# Mutating a minibinder against an EVE domain-containing protein

The target is an EVE domain-containing protein from Fabeae.

Target sequence: MGKEVKRFLLKTEPSEWSWEDQAANGGISKWDGVKNKQAQKYLKSMSINDLCFFYHSGTKARRIVGVVTVVKEWYTDEENDGGAVDVKAVGEMRRAVDLKEMKDLKDFVLLKQPRLSVVPVLDLIWDKICELGGGYYGDGNDDESNPND

Starting binder sequence: SMAEEIEEFIRMIESAIEAIQRVLAESGLSEESIAALRELVERLERILAEALEVRREVEERGASEELARRLRSLMAQYIAVKQDYRSERNKIRQ

Modelled complex:
Amino acid sequence: MGKEVKRFLLKTEPSEWSWEDQAANGGISKWDGVKNKQAQKYLKSMSINDLCFFYHSGTKARRIVGVVTVVKEWYTDEENDGGAVDVKAVGEMRRAVDLKEMKDLKDFVLLKQPRLSVVPVLDLIWDKICELGGGYYGDGNDDESNPND
Amino acid sequence: SMAEEIEEFIRMIESAIEAIQRVLAESGLSEESIAALRELVERLERILAEALEVRREVEERGASEELARRLRSLMAQYIAVKQDYRSERNKIRQ
């Protein structure tokens, strides 16, 4: 209880990189291509074990579908100026949470700064979103007494 | 089941091909970007052909460890293409 796990949200267009892509083949990927300087600052502030909602952007998606965790802190390489972290799939939301369900959440940074592809998520907002989606697989509340459907 | 997994994988490949072809149909791309995107489609089409063959074998013979290993190899190849595609899209938006 003394360690602080920060929480963020990562945006991706599913036609480019979807949750299914992220979860495939071991579930670890480089998260790069972040162009906005403020979003880069958020990316740079991440620590190992921090949690991120995985958000599908785009007019027909706009929903949180899963959770990833940071497994490698911010780094640069010779080909990318904006830096990267590595993330690993933790689990899918038990029910995807559409943006419409989140529109009334006060202090949800995604709503205030819609141009950013990386934003922080306050603990209270994180908990409310998890309540809306029924939590996610791997959150410590996995109950084997219920089937997946 | 392996049959359900291969069907989902085939749909992922087909969706990726369609998404890239939709980008290729739009104006404003450099010739270098067009060539890179076309190469990615060709790689996905090869992966699709092999995935369809795995599906046929699962339908005829059922699941096996050999077919599962082949599917995992195709998934790794697919992910490599998707990573290259994301990199290419990042260049286009810059």

All structures and outcomes here are computed predictions, and none has been measured in an assay.

## 1. R86N

Is binding impaired by R86N, in the binder's third helix?

Result: Yes, it is predicted to be severely impaired. In the starting design, the binder's Arg86 lies against the target's Trp17 and hydrogen-bonds to the backbone of target Lys30. With asparagine there, the binder has no reliable placement on the target. Arginine offers a long stem that can cover an aromatic ring and a tip that donates hydrogen bonds, and asparagine is probably too short to do both jobs. The starting design remains the parent sequence.

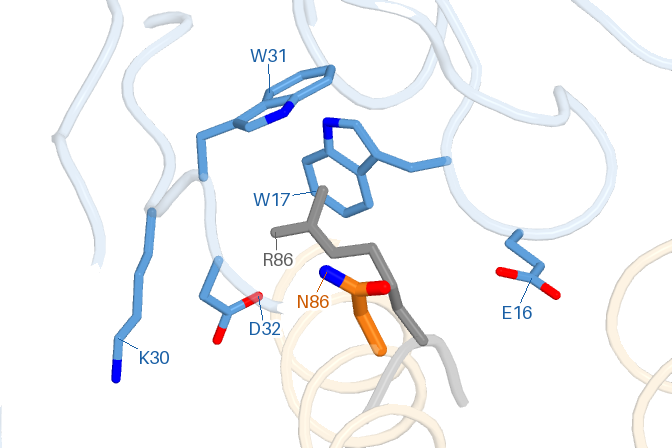
R86N near target Glu16, Trp17, Lys30, Trp31 and Asp32, with the old side chain in gray, the new one in orange and the target's residues in blue. Each close-up shows one of several predicted models, with close polar atoms joined by dashes; the text goes by what most predictions agree on, which may be fewer bonds.

## 2. Y78E

Is it correct to say that the Y78E design outperforms the parent sequence in binding the target?

Result: Incorrect; it is predicted to underperform by a wide margin. The binder's Tyr78, in the third helix, rests against target Asp21 and forms a hydrogen bond with it. The glutamate design yields no dependable complex. The likely cause is the loss of a hydrogen-bond donor held at the right distance from Asp21, and placing one negative charge beside another may add to the cost. Tyr78 stays.

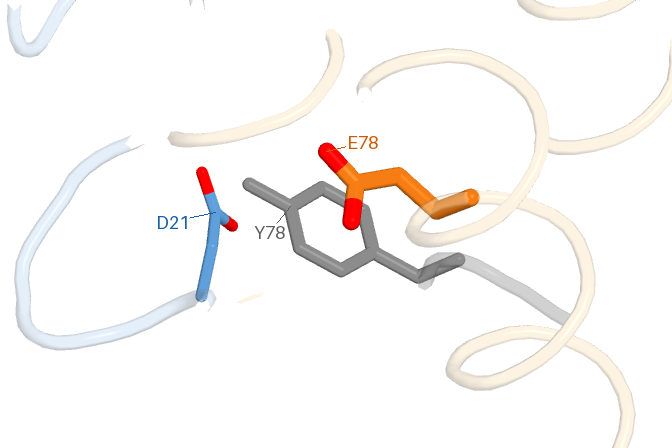
Y78E beside target Asp21.

## 3. M12Q

Does M12Q, in the binder's first helix, help or harm binding?

Result: It harms predicted binding, and badly. The binder's Met12 nestles against target Glu20, whereas the glutamine design cannot be positioned with any certainty. Glutamine is similar in length to methionine but ends in a polar amide. This suggests that the site needs a nonpolar side chain, perhaps to cover the carbon stem of Glu20 or to support the binder's own helix packing. The mutation is dropped.

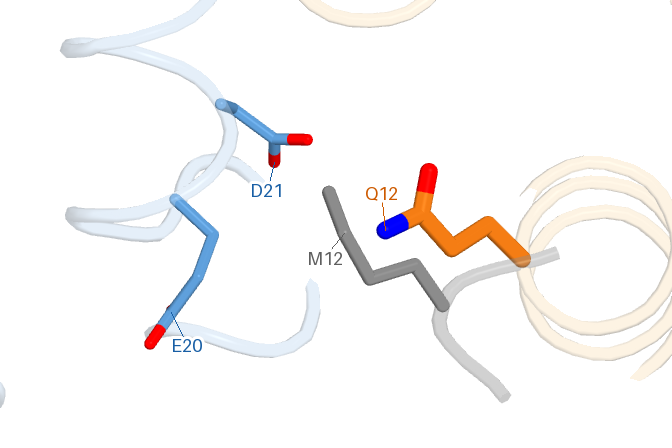
M12Q near target Glu20 and Asp21.

## 4. M75T

Does M75T, in the third helix, make a better binder, a worse binder or an equivalent one?

Result: A better binder, according to the prediction. The binder's Met75 has no lasting contact with the target, while Thr75 sits against Asn25, in a helical stretch of the target. A compact, partly polar side chain may fit this edge of the interface better than a long, flexible one. M75T is carried forward, and this design becomes the parent sequence.

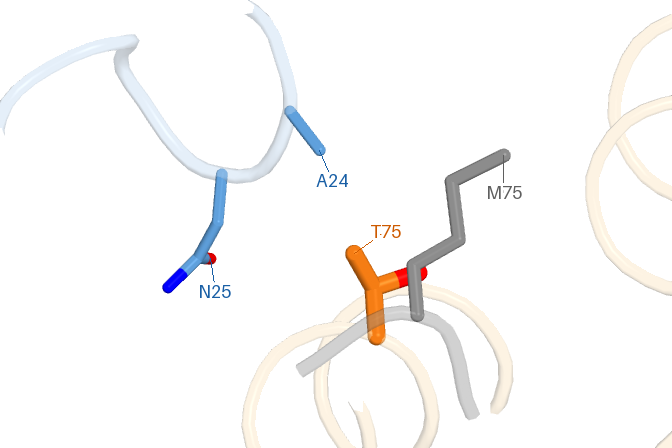
M75T near target Ala24 and Asn25.

## 5. A51L

Would A51L, in the second helix, strengthen how the binder grips the target?

Result: No, the modelled grip is weaker. Neither alanine nor leucine at binder position 51 keeps any contact with the target, so the contacts do not explain the loss. One possibility is that the bulkier leucine crowds neighbouring helices and shifts the binding face. The parent sequence keeps Ala51.

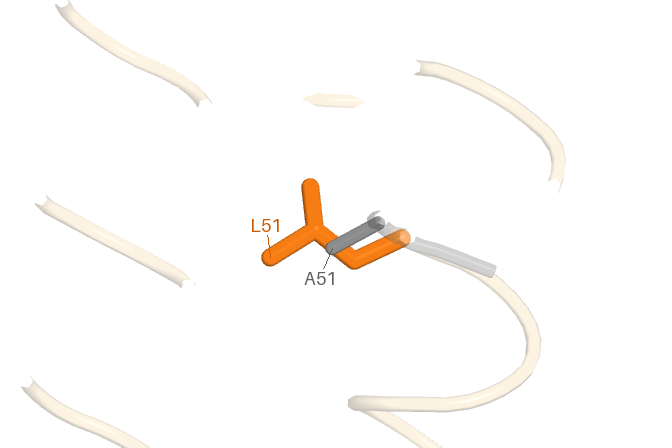
A51L, with no target residue close enough to be drawn.

## 6. K82N

Is binding impaired by K82N, in the binder's third helix?

Result: Yes, the computed binding is greatly impaired. In the parent sequence, Lys82 forms a salt bridge with target Asp21, lies against both Asp21 and Trp17, and hydrogen-bonds to the backbone of target Glu16. No trustworthy arrangement of the two proteins emerges with Asn82. Lysine seems to suit this spot because its carbon chain can run along the tryptophan while its positive tip meets the acid and the backbone. Asparagine has neither that reach nor that charge, and Lys82 is retained.

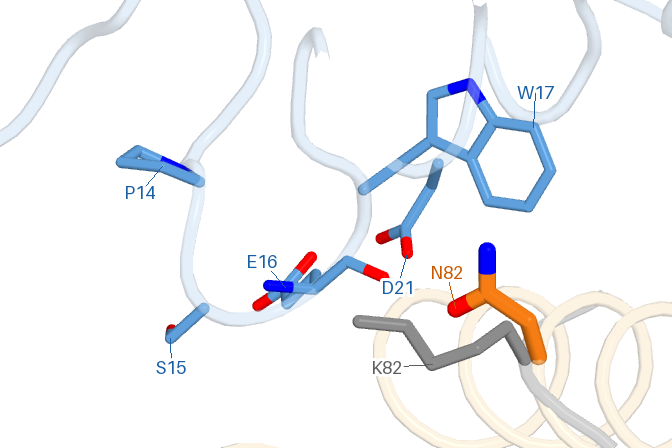
K82N laid onto the earlier design's pose, near target Pro14, Ser15, Glu16, Trp17 and Asp21.

## 7. Y78V

Is it correct to say that the Y78V design binds the target better than the parent sequence?

Result: Incorrect; its predicted binding is far poorer. Valine replaces the tyrosine that touches and hydrogen-bonds to target Asp21, and the binder's position on the target becomes uncertain. Valine is uncharged, so repulsion from Asp21 cannot be the whole story at this position. Like glutamate, it lacks both the ring and the hydroxyl, and their absence is the more likely common cause. The parent sequence is unchanged.

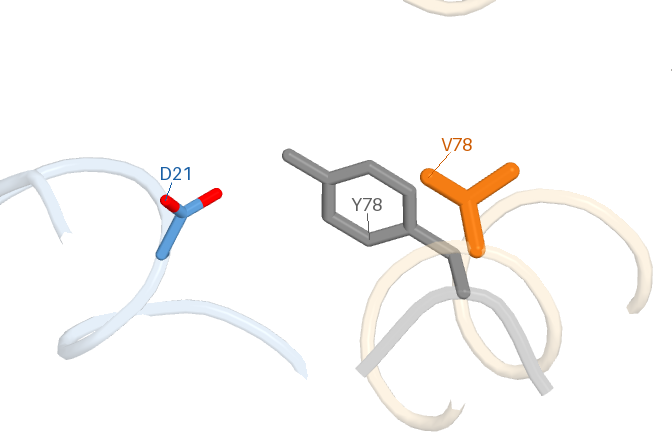
Y78V beside target Asp21.

## 8. Q83K

In plain terms, does Q83K, in the third helix, help or harm the binder?

Result: It helps predicted binding. The binder's Gln83 lies against target Trp17, while Lys83 only grazes Trp17 and Asn25. Other contacts shift too: binder Ile79 now reaches target Asn25, binder Lys82 gains a hydrogen bond to the backbone of target Ser15, and binder Gln94 loses touch with target Lys35.

Because the new lysine makes so little contact, the benefit is probably indirect. The helix may settle into a better position, or the added positive charge may complement a target patch rich in acidic residues. Q83K joins M75T in the parent sequence.

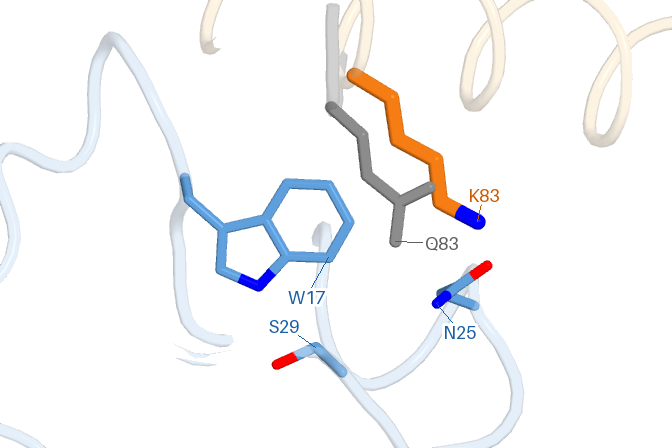
Q83K near target Trp17, Asn25 and Ser29.

## 9. N90Y

Is the N90Y design a better binder, a worse binder or an equivalent one?

Result: About equivalent in predicted binding. The binder's Asn90, late in the third helix, only brushes the target's loop residues Asp32, Gly33, Lys35 and Asn80. Tyr90 makes firmer contact with Lys35, as an aromatic ring can along a lysine's carbon chain. That contact brings no clear gain, perhaps because it lies at the rim of the interface. The mutation is not kept.

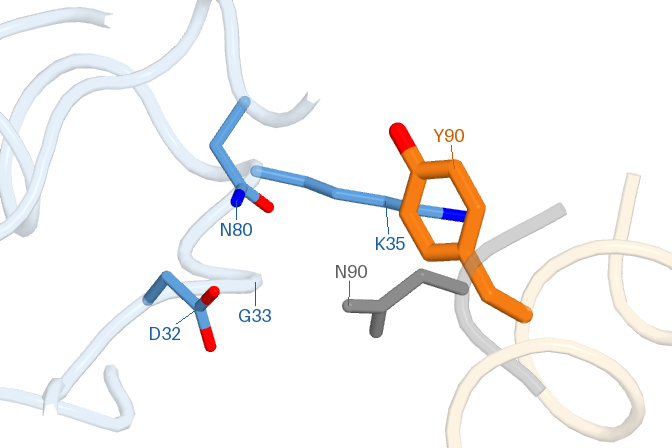
N90Y near target Asp32, Gly33, Lys35 and Asn80.

## 10. Y78M

Would Y78M give the binder a stronger hold on the target?

Result: No, the hold is expected to be much weaker. Tyr78 supplies packing and a hydrogen bond at target Asp21, and with methionine in its place no convincing complex is found. Methionine is longer and more adaptable than valine, but it cannot donate a hydrogen bond to a carboxylate. Nonpolar bulk of this kind appears insufficient, and the tyrosine remains.

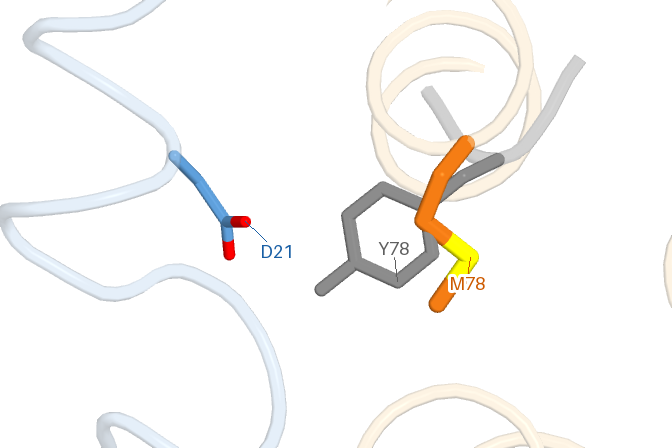
Y78M beside target Asp21.

## 11. K82Y

Does K82Y impair binding?

Result: Yes, heavily, in the prediction. In the current parent sequence, Lys82 contacts target Trp17 and Asp21, pairs its charge with Asp21 and hydrogen-bonds to the backbone of target Ser15. The tyrosine design has no well-defined binding position. Tyrosine is large and can donate a hydrogen bond, but it is rigid and neutral. Taken with the asparagine result, this points to a need for positive charge on a long, flexible chain, so Lys82 stays.

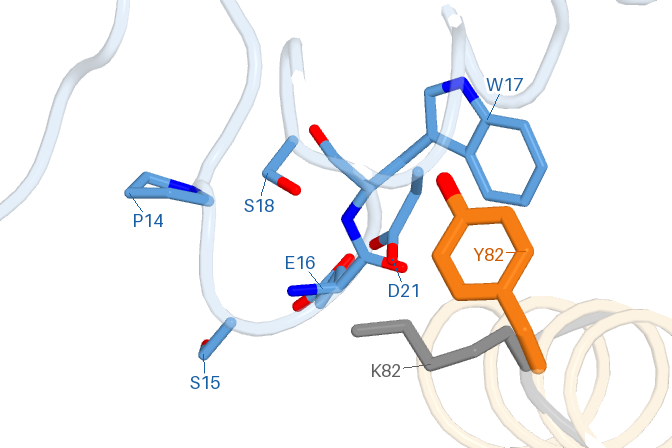
K82Y laid onto the earlier design's pose, near target Pro14, Ser15, Glu16, Trp17, Ser18 and Asp21.

## 12. E42A

Is it correct to say that E42A, in the binder's second helix, improves on the parent sequence?

Result: Incorrect; predicted performance is on par. Binder position 42 makes no persistent contact with the target as either glutamate or alanine. Alanine is well suited to helices, and removing a negative charge away from the interface seems to matter little. Glu42 is left in place.

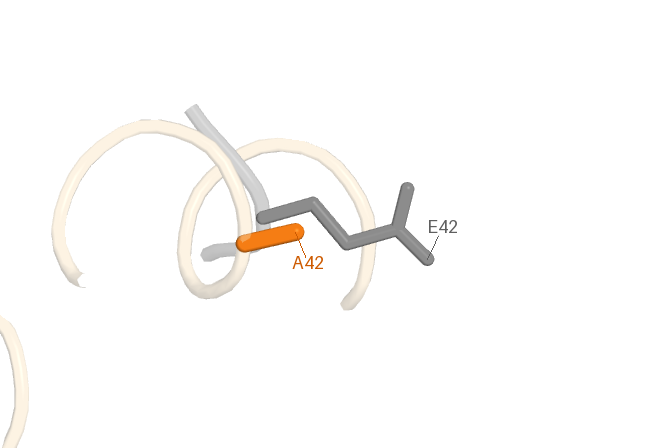
E42A, with no target residue close enough to be drawn.

## 13. E4A

Does E4A, near the start of the binder's first helix, help or harm binding?

Result: Neither, really, as far as the prediction shows. The binder's Glu4 stays clear of the target, and so does Ala4. As at position 42, the result suggests that simply making the binder less negative is not enough to improve it. The parent sequence keeps Glu4.

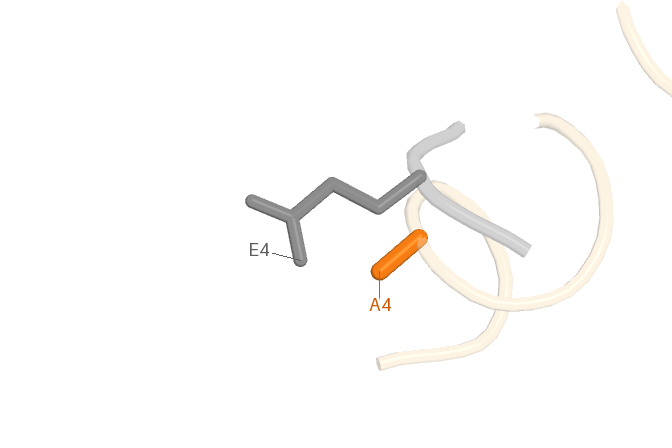
E4A, with no target residue close enough to be drawn.

## 14. N90T

How does the N90T design compare with the parent sequence: better, worse or equivalent?

Result: Roughly equivalent in computed binding. The binder's Asn90 skims target Asp32, Gly33, Lys35 and Asn80, while Thr90 skims only Gly33 and Lys35. Asparagine, tyrosine and threonine all fare alike here despite their different shapes, which suggests that this position contributes little. Asn90 is retained.

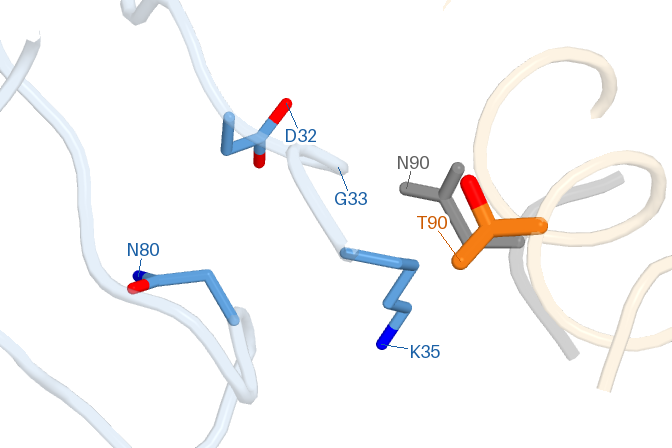
N90T near target Asp32, Gly33, Lys35 and Asn80.

## 15. Y78F

Would Y78F tighten the binder's grip on the target?

Result: No, it sharply weakens the predicted grip. Where Tyr78 touches and hydrogen-bonds to target Asp21, Phe78 leaves the binder without a reliable placement. Phenylalanine keeps the ring and removes only the hydroxyl, making this the cleanest test of the position. The hydrogen bond to Asp21 is therefore the likely requirement, which also fits the glutamate, valine and methionine results. The mutation is discarded.

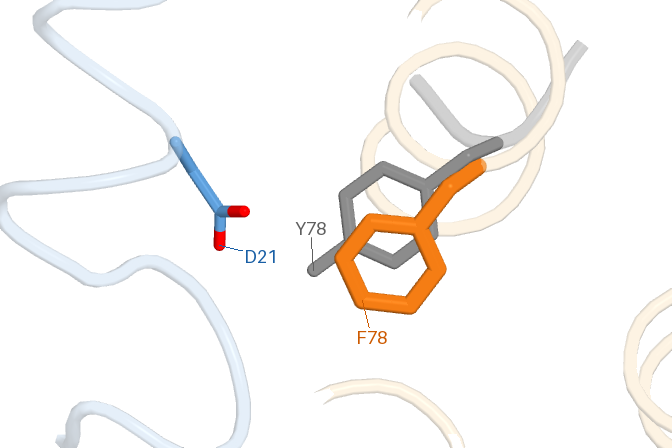
Y78F beside target Asp21.

## The final design

The best design is M75T+Q83K, from design 8. It is predicted to bind far better than the starting design, and its interface is modelled with confidence.

Final binder sequence: SMAEEIEEFIRMIESAIEAIQRVLAESGLSEESIAALRELVERLERILAEALEVRREVEERGASEELARRLRSLTAQYIAVKKDYRSERNKIRQ

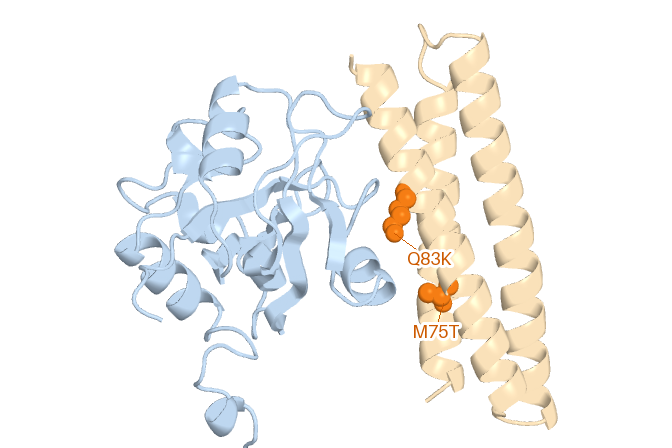
The whole final complex, with the target in pale blue, the binder in pale orange and the side chains that differ from the start as orange spheres.

## What does this target want from a binder?

The predictions favor a helix that presents long, positively charged side chains and a hydrogen-bonding tyrosine to the acidic patch around target Trp17. Target Asp21 appears central, taking a hydrogen bond from binder Tyr78 and a salt bridge from binder Lys82. Lys82 and Arg86 both lie against Trp17, and in the final model Arg86 also pairs with target Asp32. From the first helix, Met12 provides nonpolar contact with target Glu20.

Around these, the predictions favor compact threonine at binder position 75, which rests on target Ala24 in the final model, and lysine at 83, whose benefit seems indirect. Other contacts are untested by mutation: binder Ile79 covers target Trp17, Asp21, Ala24 and Asn25, binder Ala19 touches target Ser15, and binder Tyr85, Arg89 and Arg93 gather around target Glu16, the arginines through salt bridges.

The predictions argue against removing the hydroxyl of Tyr78, neutralising Lys82, swapping Arg86 for a short neutral residue, making position 12 polar or enlarging Ala51 to leucine. The mutations tried at binder positions 4, 42 and 90 make little predicted difference.